# Substitutions at the interface of a minibinder and a GNAT acetyltransferase

The target was a GNAT family N-acetyltransferase from Actinomycetes.

Target sequence: MNIRPMNQADINAVLTLMTLGDPYVKPRTESDYWLYAKLFSSTTPLTFIDGQLVGVIVAFRSQDNPSEIYVQDVMVRPNFRRRGVATELLNSVIAQGQAWDCRRLFLTSEPENNAAHVAWLSYGFENLPGNMIERGVQVQSDYKGPGKHRAIYEYRIVSPSRGHGCRERWDDPATPHSSPLRS

Starting minibinder sequence: SKSFLSEEEEAEFLAVIKEFVAFFEEKMGGMGESSETEGSSKEEKEAAYLLSQLINFYLAQKKAAKKGKSPSEAEQADFRRKLKALKDFLKAN

Predicted complex (target, then binder):
């Protein structure tokens, strides 16, 4: 398993990978992936197994709030799941955030996407308090514009002197307080 | 801090979560703003919602246990019934 930053030569491979998620995932445009490769490569890691692209995270350090990284997308090739690809990609972004002294990763999901809720909690994210509760999920109203409500998830990055990166949080009792499945 | 579950039951629940996440990753391919719930079957959406309920309940009960509270017999029975339904879903898929 090899992880490296995306570059412009990878755009077609990444687009192809994203299309394998149909009908569950809609790829963004070629121009969007150019932008990620050109300006956000450091937080857009790719995973390769036997020379095949099998995973990507698209994430951005906030310019206006430089202590945080926004995770836009995580994609793992369907037949390469259960190999820790998503966890390893998340750890790569966390490591970059640690190098930059960032304090957290955060992301959003539509409130009704219960599978995303389960997955992000299982990766050690916390569902942040919002001003609404929708079927047990904490929700911030109008987060991305009128009527565009979002569930917000946060992973707190612990400095190297105080903690560790992302690990399998469901079966490790030593995980810090950020894990919703650990005390 | 102990949950209302035995050590064996808790390990079983955590394994179901892990297997469901693996199943979901296998089916959906991605997470984040690019993902679409419209691609999931009705059965997949129901299973995801059920597991979401169980995780939220489990976490709430771990917090309550720190205050010496435990769920009622009815709540525990409901949790175990739902957990069984999820296990059956995973075996069928």
């Amino acid at each position: 398993m090899n992880i490296r930053p995306m570059n412009q030569a990878d755009i077609n491979a990444v687009l192809t990978l994203m299309t394998l998620g149909d009908p569950y995932v809609k790829p963004r445009t070629e121009s969007d992936y150019w932008l990620y490769a050109k300006l956000f490569s450091s937080t857009t890691p790719l995973t390769f197994i036997d020379g095949q692209l099998v995973g990507v995270i698209v994430a951005f350090r906030s310019q206006d709030n430089p202590s945080e990284i926004y995770v836009q997308d995580v994609m793992v090739r369907p037949n390469f799941r259960r190999r820790g690809v998503a966890t390893e990609l998340l750890n790569s972004v966390i490591a970059q955030g640690q190098a930059w002294d960032c304090r957290r990763l955060f992301l959003t999901s539509e409130p009704e996407n219960n599978a995303a809720h389960v997955a992000w909690l299982s990766y050690g994210f916390e569902n942040l308090p919002g001003n609404m509760i929708e079927r047990g999920v904490q929700v911030q109203s109008d987060y991305k514009g009128p009527g565009k409500h979002r569930a917000i998830y946060e992973y707190r990055i612990v400095s190297p002197s105080r903690g560790h990166g992302c690990r399998e949080r469901w079966d490790d009792p030593a995980t810090p307080h950020s894990s919703p499945l650990r005390s | 801090s102990k949950s209302f579950l035995s050590e064996e039951e808790e390990a079983e629940f955590l394994a179901v979560i892990k297997e469901f996440v693996a199943f979901f990753e296998e089916k959906m391919g991605g997470m984040g703003e690019s993902s679409e719930t419209e691609g999931s079957s009705k059965e997949e959406k129901e299973a995801a919602y059920l597991l979401s309920q169980l995780i939220n309940f489990y976490l709430a009960q771990k917090k309550a246990a720190k205050k010496g509270k435990s769920p009622s017999e009815a709540e525990q029975a409901d949790f175990r019934r739902k957990l069984k339904a999820l296990k059956d879903f995973l075996k069928a898929n």

All complexes were computed models, and the binding outcomes drawn from them are predictions rather than measurements.

## The central loop and the first helix

The first design combined T37H and S40V in the binder's central loop, where T37 had rested against target N113 and S40 had grazed target Y24. The pair was predicted to be binding-neutral, and the starting binder remained the parent sequence. Both new side chains settled on target Y24, while binder E33 and S34 lost hydrogen bonds, possibly offsetting the added packing.

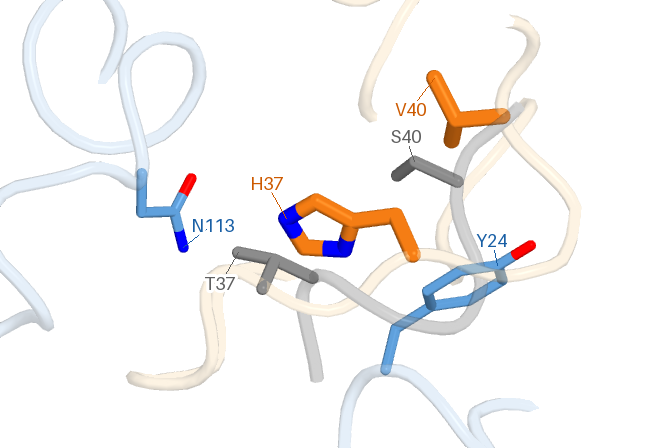
T37H and S40V, with old side chains in gray, new ones in orange and target Y24 and N113 in blue. Dashes in these pictures mark polar contacts in a single prediction; only those that persist from model to model count as bonds in the text.

E26L and E36S replaced two binder glutamates, the first salt-bridged to target R82 and the second lying against target Y24 and K26. By the model's reckoning, this variant was a stronger binder than the parent sequence, which it replaced. Binder L26 packed against target R81, and the backbone hydrogen bonds to target R81 and Y24 survived. Neither carboxylate appeared essential, although the two substitutions' contributions could not be separated.

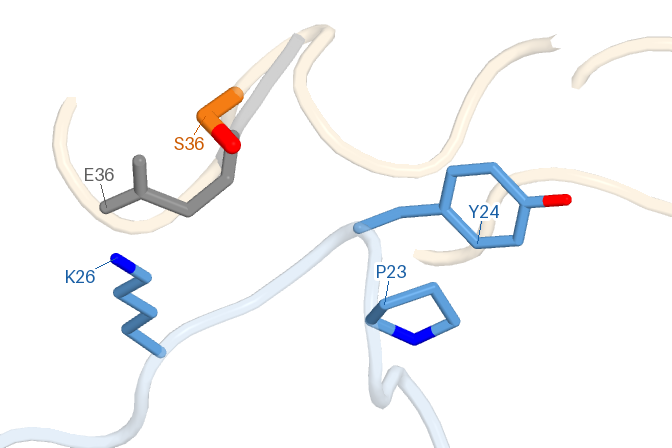
E36S beside target P23, Y24 and K26.

## The second helix and the short strand

F24Y and I55V altered a binder ring touching target A115 and an isoleucine touching target V118 and L121. Were the binder to take on both, the expected result would be essentially no change in binding, and neither was kept. The tyrosine still met target A115, while the valine exchanged target L121 for W170, suggesting some latitude in side-chain size.

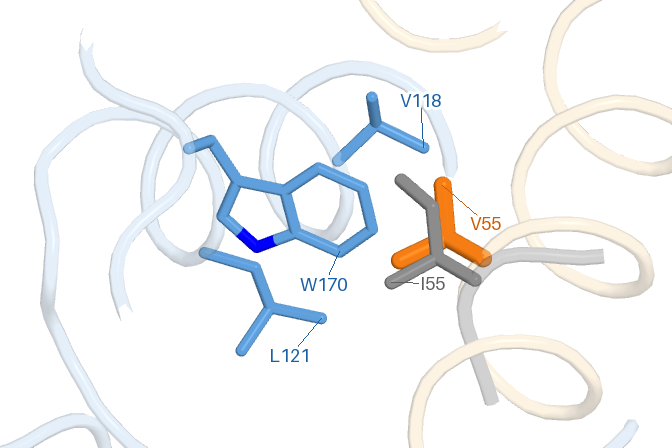
I55V with target V118, L121 and W170.

The next design paired I55A with M31Q in the binder's short strand, where methionine had contacted target V74, W120 and Y123. As for these substitutions, the modelled binder ended up binding about as well as before, and the parent sequence stood. The pose shifted, leaving binder Q31 only brushing target D73, without the backbone bond to target V74, and binder A55 against target W170. New packing by binder I17 and L59 may have compensated.

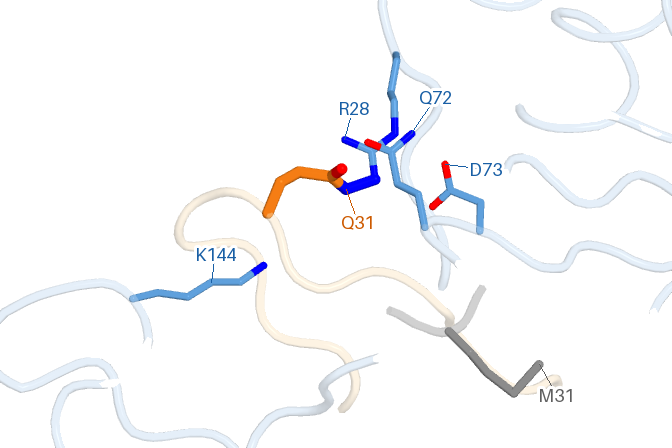
M31Q near target R28, Q72, D73 and K144, with the old binder laid onto the new pose.

I55L and L59P both fell in the binder's second helix, where I55 had met target V118 and L121, and L59 had skimmed target L121 and W170. The combination was a large predicted loss for binding and was discarded. Binder L55 preserved its predecessor's contacts, whereas P59 made no lasting ones. Proline lacks the amide hydrogen that a helix uses, so helical distortion was a plausible cause.

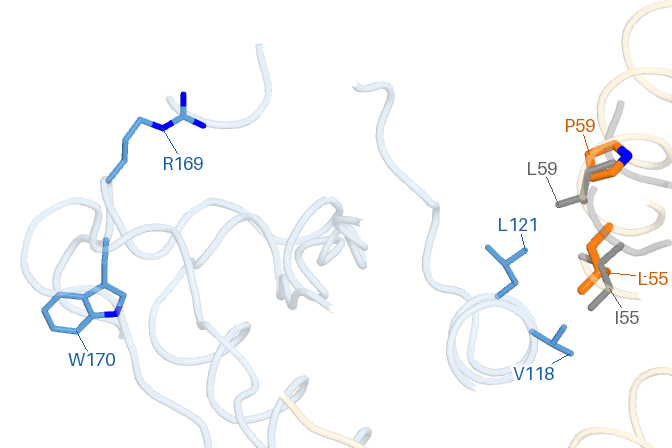
I55L and L59P opposite target V118, L121, R169 and W170.

L26Y and L59W put aromatic rings in place of a binder leucine lying on target R81 and another at the fringe of target L121 and W170. The model judged this variant a weaker binder than the parent sequence, which was retained. Binder Y26 kept its backbone bond to target R81 but lost the packing, and W59 scarcely reached target R169 and T175. The extra bulk apparently found no complementary surface.

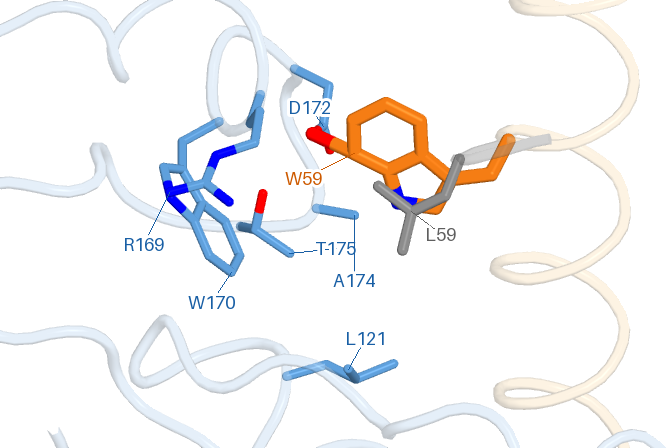
L59W near target L121, R169, W170 and T175.

## The loop and its flanking helices

A22D and G39Q changed a binder alanine resting on target R82 and a glycine in marginal contact with target P23 and Y24. Had the binder adopted them, predicted binding would have stayed about the same, and they were not carried forward. Binder D22 lay against target R82 without forming a salt bridge, and Q39 engaged target P23 and Y24 more fully. Additional contact was evidently no guarantee of improvement.

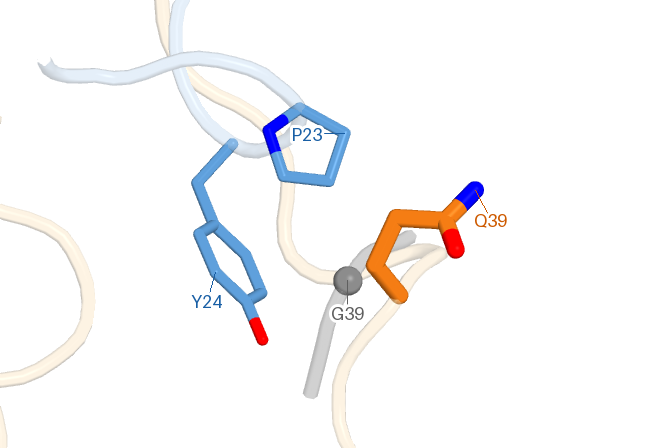
G39Q alongside target P23 and Y24.

E33S, accompanied by the conservative I55L, removed a binder carboxylate that had formed salt bridges with target K144 and R150. With this pair, the binder ended up with much the same computed binding, leaving the parent sequence unchanged. Binder S33 hydrogen-bonded to target Y70 and the backbone of target V71 and T108, while binder L55 kept the existing packing. One polar network may have stood in for another.

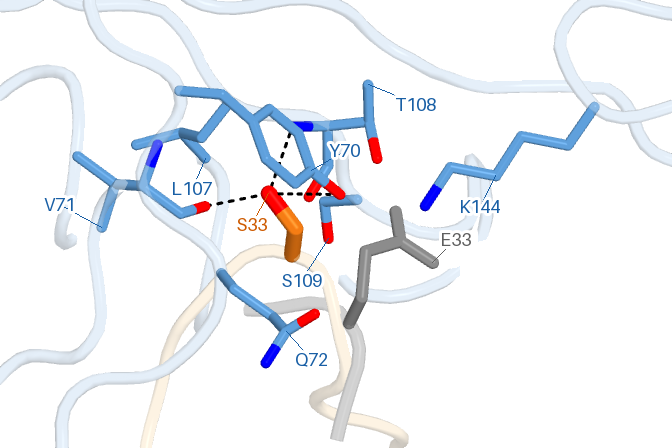
E33S among target Y70, V71, Q72, T108 and K144.

Y49H was combined with I55V; binder Y49 had leaned on target N114 and R135, and binder I55 on target V118 and L121. The pair was a predicted loss for binding and was dropped. The histidine added a hydrogen bond to target R135, while the valine lost target L121. Because I55V had been tolerated alongside F24Y, suspicion fell on removal of the larger ring at position 49, though no design isolated it.

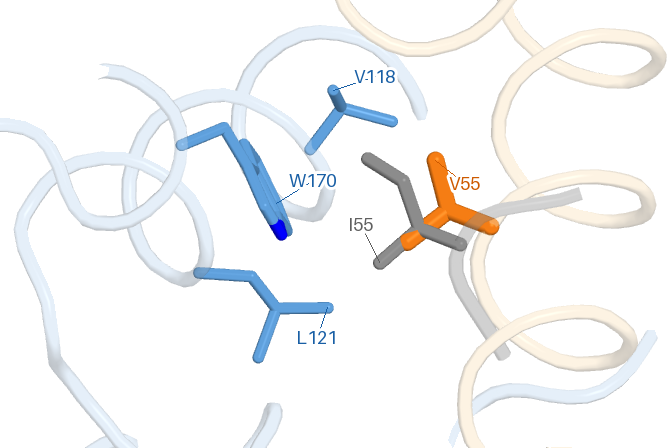
I55V facing target V118, L121 and W170.

## The strand and its surroundings

L26E restored the binder's original glutamate where leucine had touched target R81, and M31F replaced the methionine lying against target V74, W120 and Y123. By the model's reckoning, the variant bound more strongly, and it became the parent sequence. Binder F31 kept the backbone bond to target V74 and packed against target A116, A119 and W120, whereas binder E26 retained only its backbone bond. A rigid ring plausibly suited this hydrophobic patch, but the gain belonged to the pair.

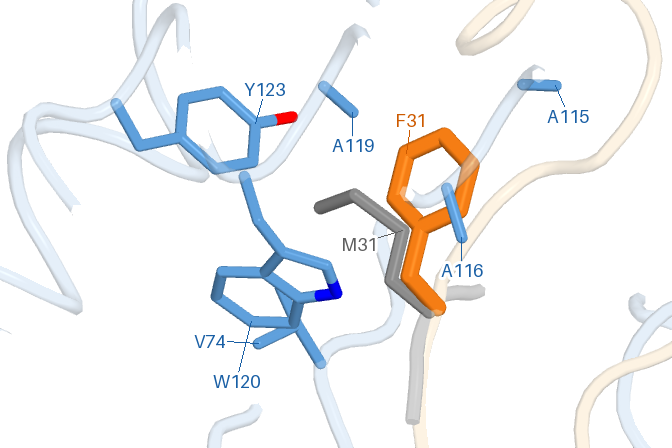
M31F among target V74, A116, A119, W120 and Y123.

G29L and T37Q altered a binder glycine whose backbone bonded to target V76 and a threonine touching target N113. Were the binder to take on these substitutions, the predicted result would be a loss of binding, so both were set aside. Those contacts persisted, and binder L29 added packing against target G21, M75 and P78. The contacts did not explain the loss; the loop may have needed a backbone conformation most accessible to glycine.

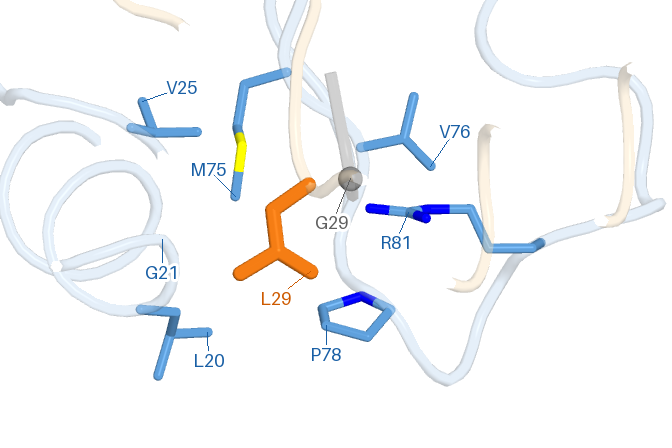
G29L near target G21, M75, V76 and P78.

E25D shortened a binder side chain hydrogen-bonded to target Y123, while S35M enlarged one that had only brushed target Y24, V25 and N113. As for this design, the binder ended up binding far worse in the model, and the parent sequence was kept. Binder D25 lost the bond to target Y123, and binder M35 lay against target A116. The shorter reach of aspartate, the bulk of methionine in the loop, or both could have been responsible.

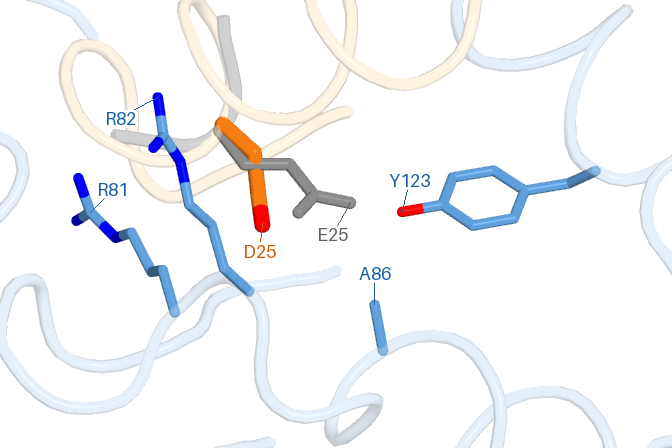
E25D with target R81, R82, A86 and Y123.

F24L and S40L introduced leucines where binder F24 had contacted target A115 and V118, and binder S40 had grazed target Y24. Together they were a predicted gain for binding and entered the parent sequence. Binder L24 still met target A115, binder L40 packed against target Y24, and binder S35 gained hydrogen bonds to target N113. Covering the target tyrosine may have steadied the loop, although valine had reached it in the first design without net benefit, and neither leucine was tested alone.

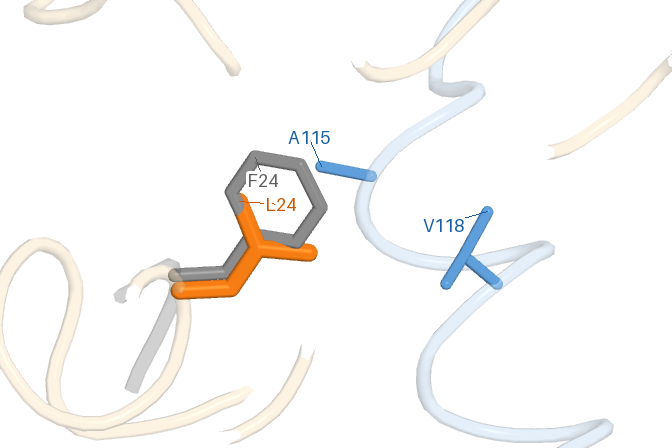
F24L beside target A115 and V118.

E10V changed a binder residue with no persistent target contact, and G29D replaced the glycine bonded to the backbone of target V76. The model rated this variant a far weaker binder than the parent sequence, and it was not adopted. Binder V10 stayed out of contact, while D29 formed a salt bridge with target R81, but binder S35 and L40 lost their hold on target N113 and Y24. As with G29L, a side chain here may have strained the loop, though an effect of E10V on the helix remained possible.

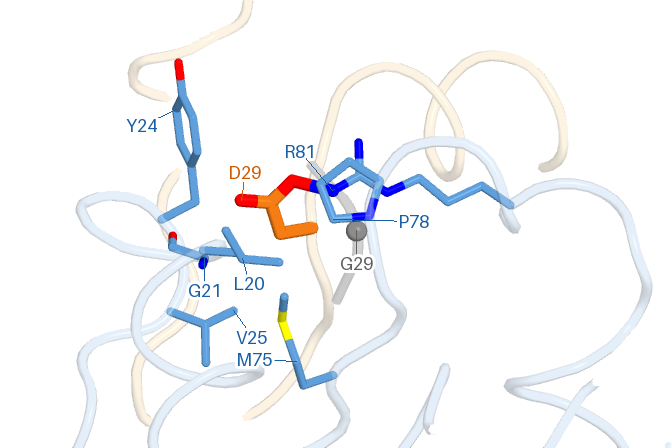
G29D near target G21, Y24, M75 and R81.

## The faces of the two helices

L51H and K62T replaced a binder leucine resting on target V118 and a lysine without steady target contact. Had the binder taken on both, the expected result would have been a large loss of binding, and neither was retained. Binder H51 still touched target V118, but binder S52 and I55 lost their packing against target N114 and V118. A polar ring was probably a poor match for this nonpolar surface.

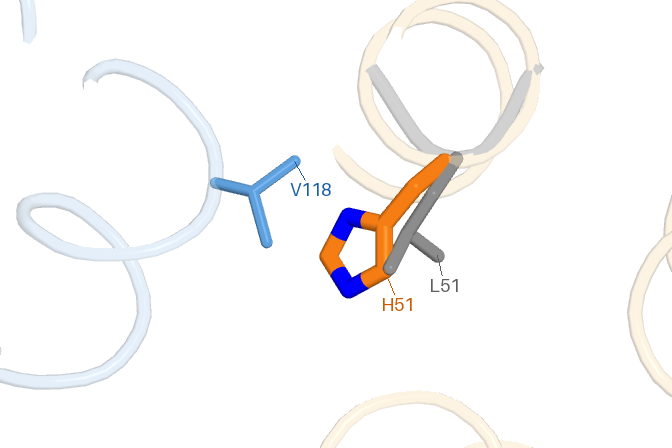
L51H against target V118.

F20R and E26P lay in the binder's first helix, where F20 had skimmed target V118, and E26 had packed against target R82 and made a backbone bond to target R81. With these substitutions, the binder ended up with far worse predicted binding, and the parent sequence stood. Binder R20 found no stable partner, and P26 lost the backbone bond that glutamate, leucine and tyrosine had all maintained. Proline may have deformed the helix, and the new charge may also have disturbed its packing.

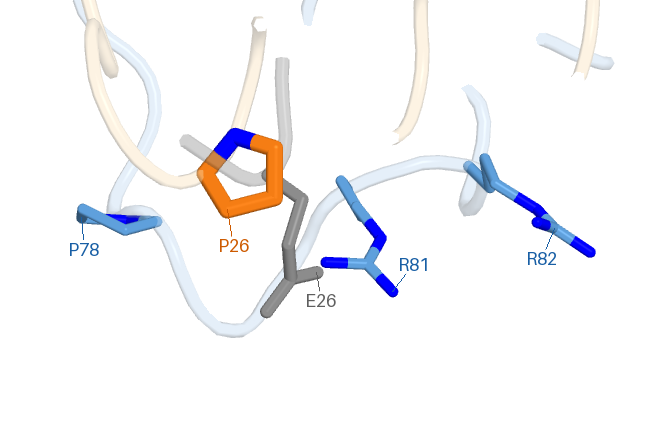
E26P near target P78, R81 and R82.

## The interface as a whole

The best design carried F24L, M31F, E36S and S40L, with position 26 returned to glutamate. It was predicted to bind far better than the starting sequence, and its interface was modelled with confidence.

Final sequence: SKSFLSEEEEAEFLAVIKEFVAFLEEKMGGFGESSSTEGLSKEEKEAAYLLSQLINFYLAQKKAAKKGKSPSEAEQADFRRKLKALKDFLKAN

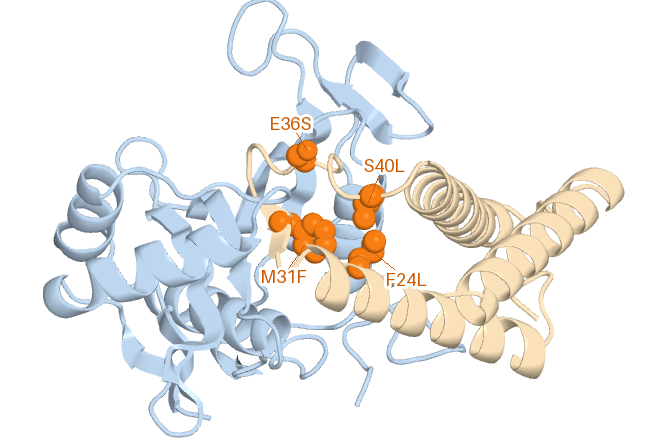
The final complex, with the target in pale blue, the binder in pale orange and side chains differing from the start as orange spheres.

The predictions favored a binder whose backbone at positions 29, 31, 33 and 36 paired with target V76, V74, Q72 and Y24, respectively. Along this segment they favored glycine at 29, phenylalanine at 31 against target A116, A119 and W120, and a polar residue at 33, with serine sufficient at 36. Leucine at binder position 40 covered target Y24.

On the helices, the preferred binder offered nonpolar L24, L51 and I55 to target A115 and V118, with some freedom at 55. It also kept E25 within reach of target Y123, and Y49 against target N114 and R135. Since substitutions came in pairs, these individual preferences remain inferences. The predictions argued against helical prolines, side chains at 29, a shortened acid at 25, histidine at 49 or 51, and large rings at 26 and 59 together.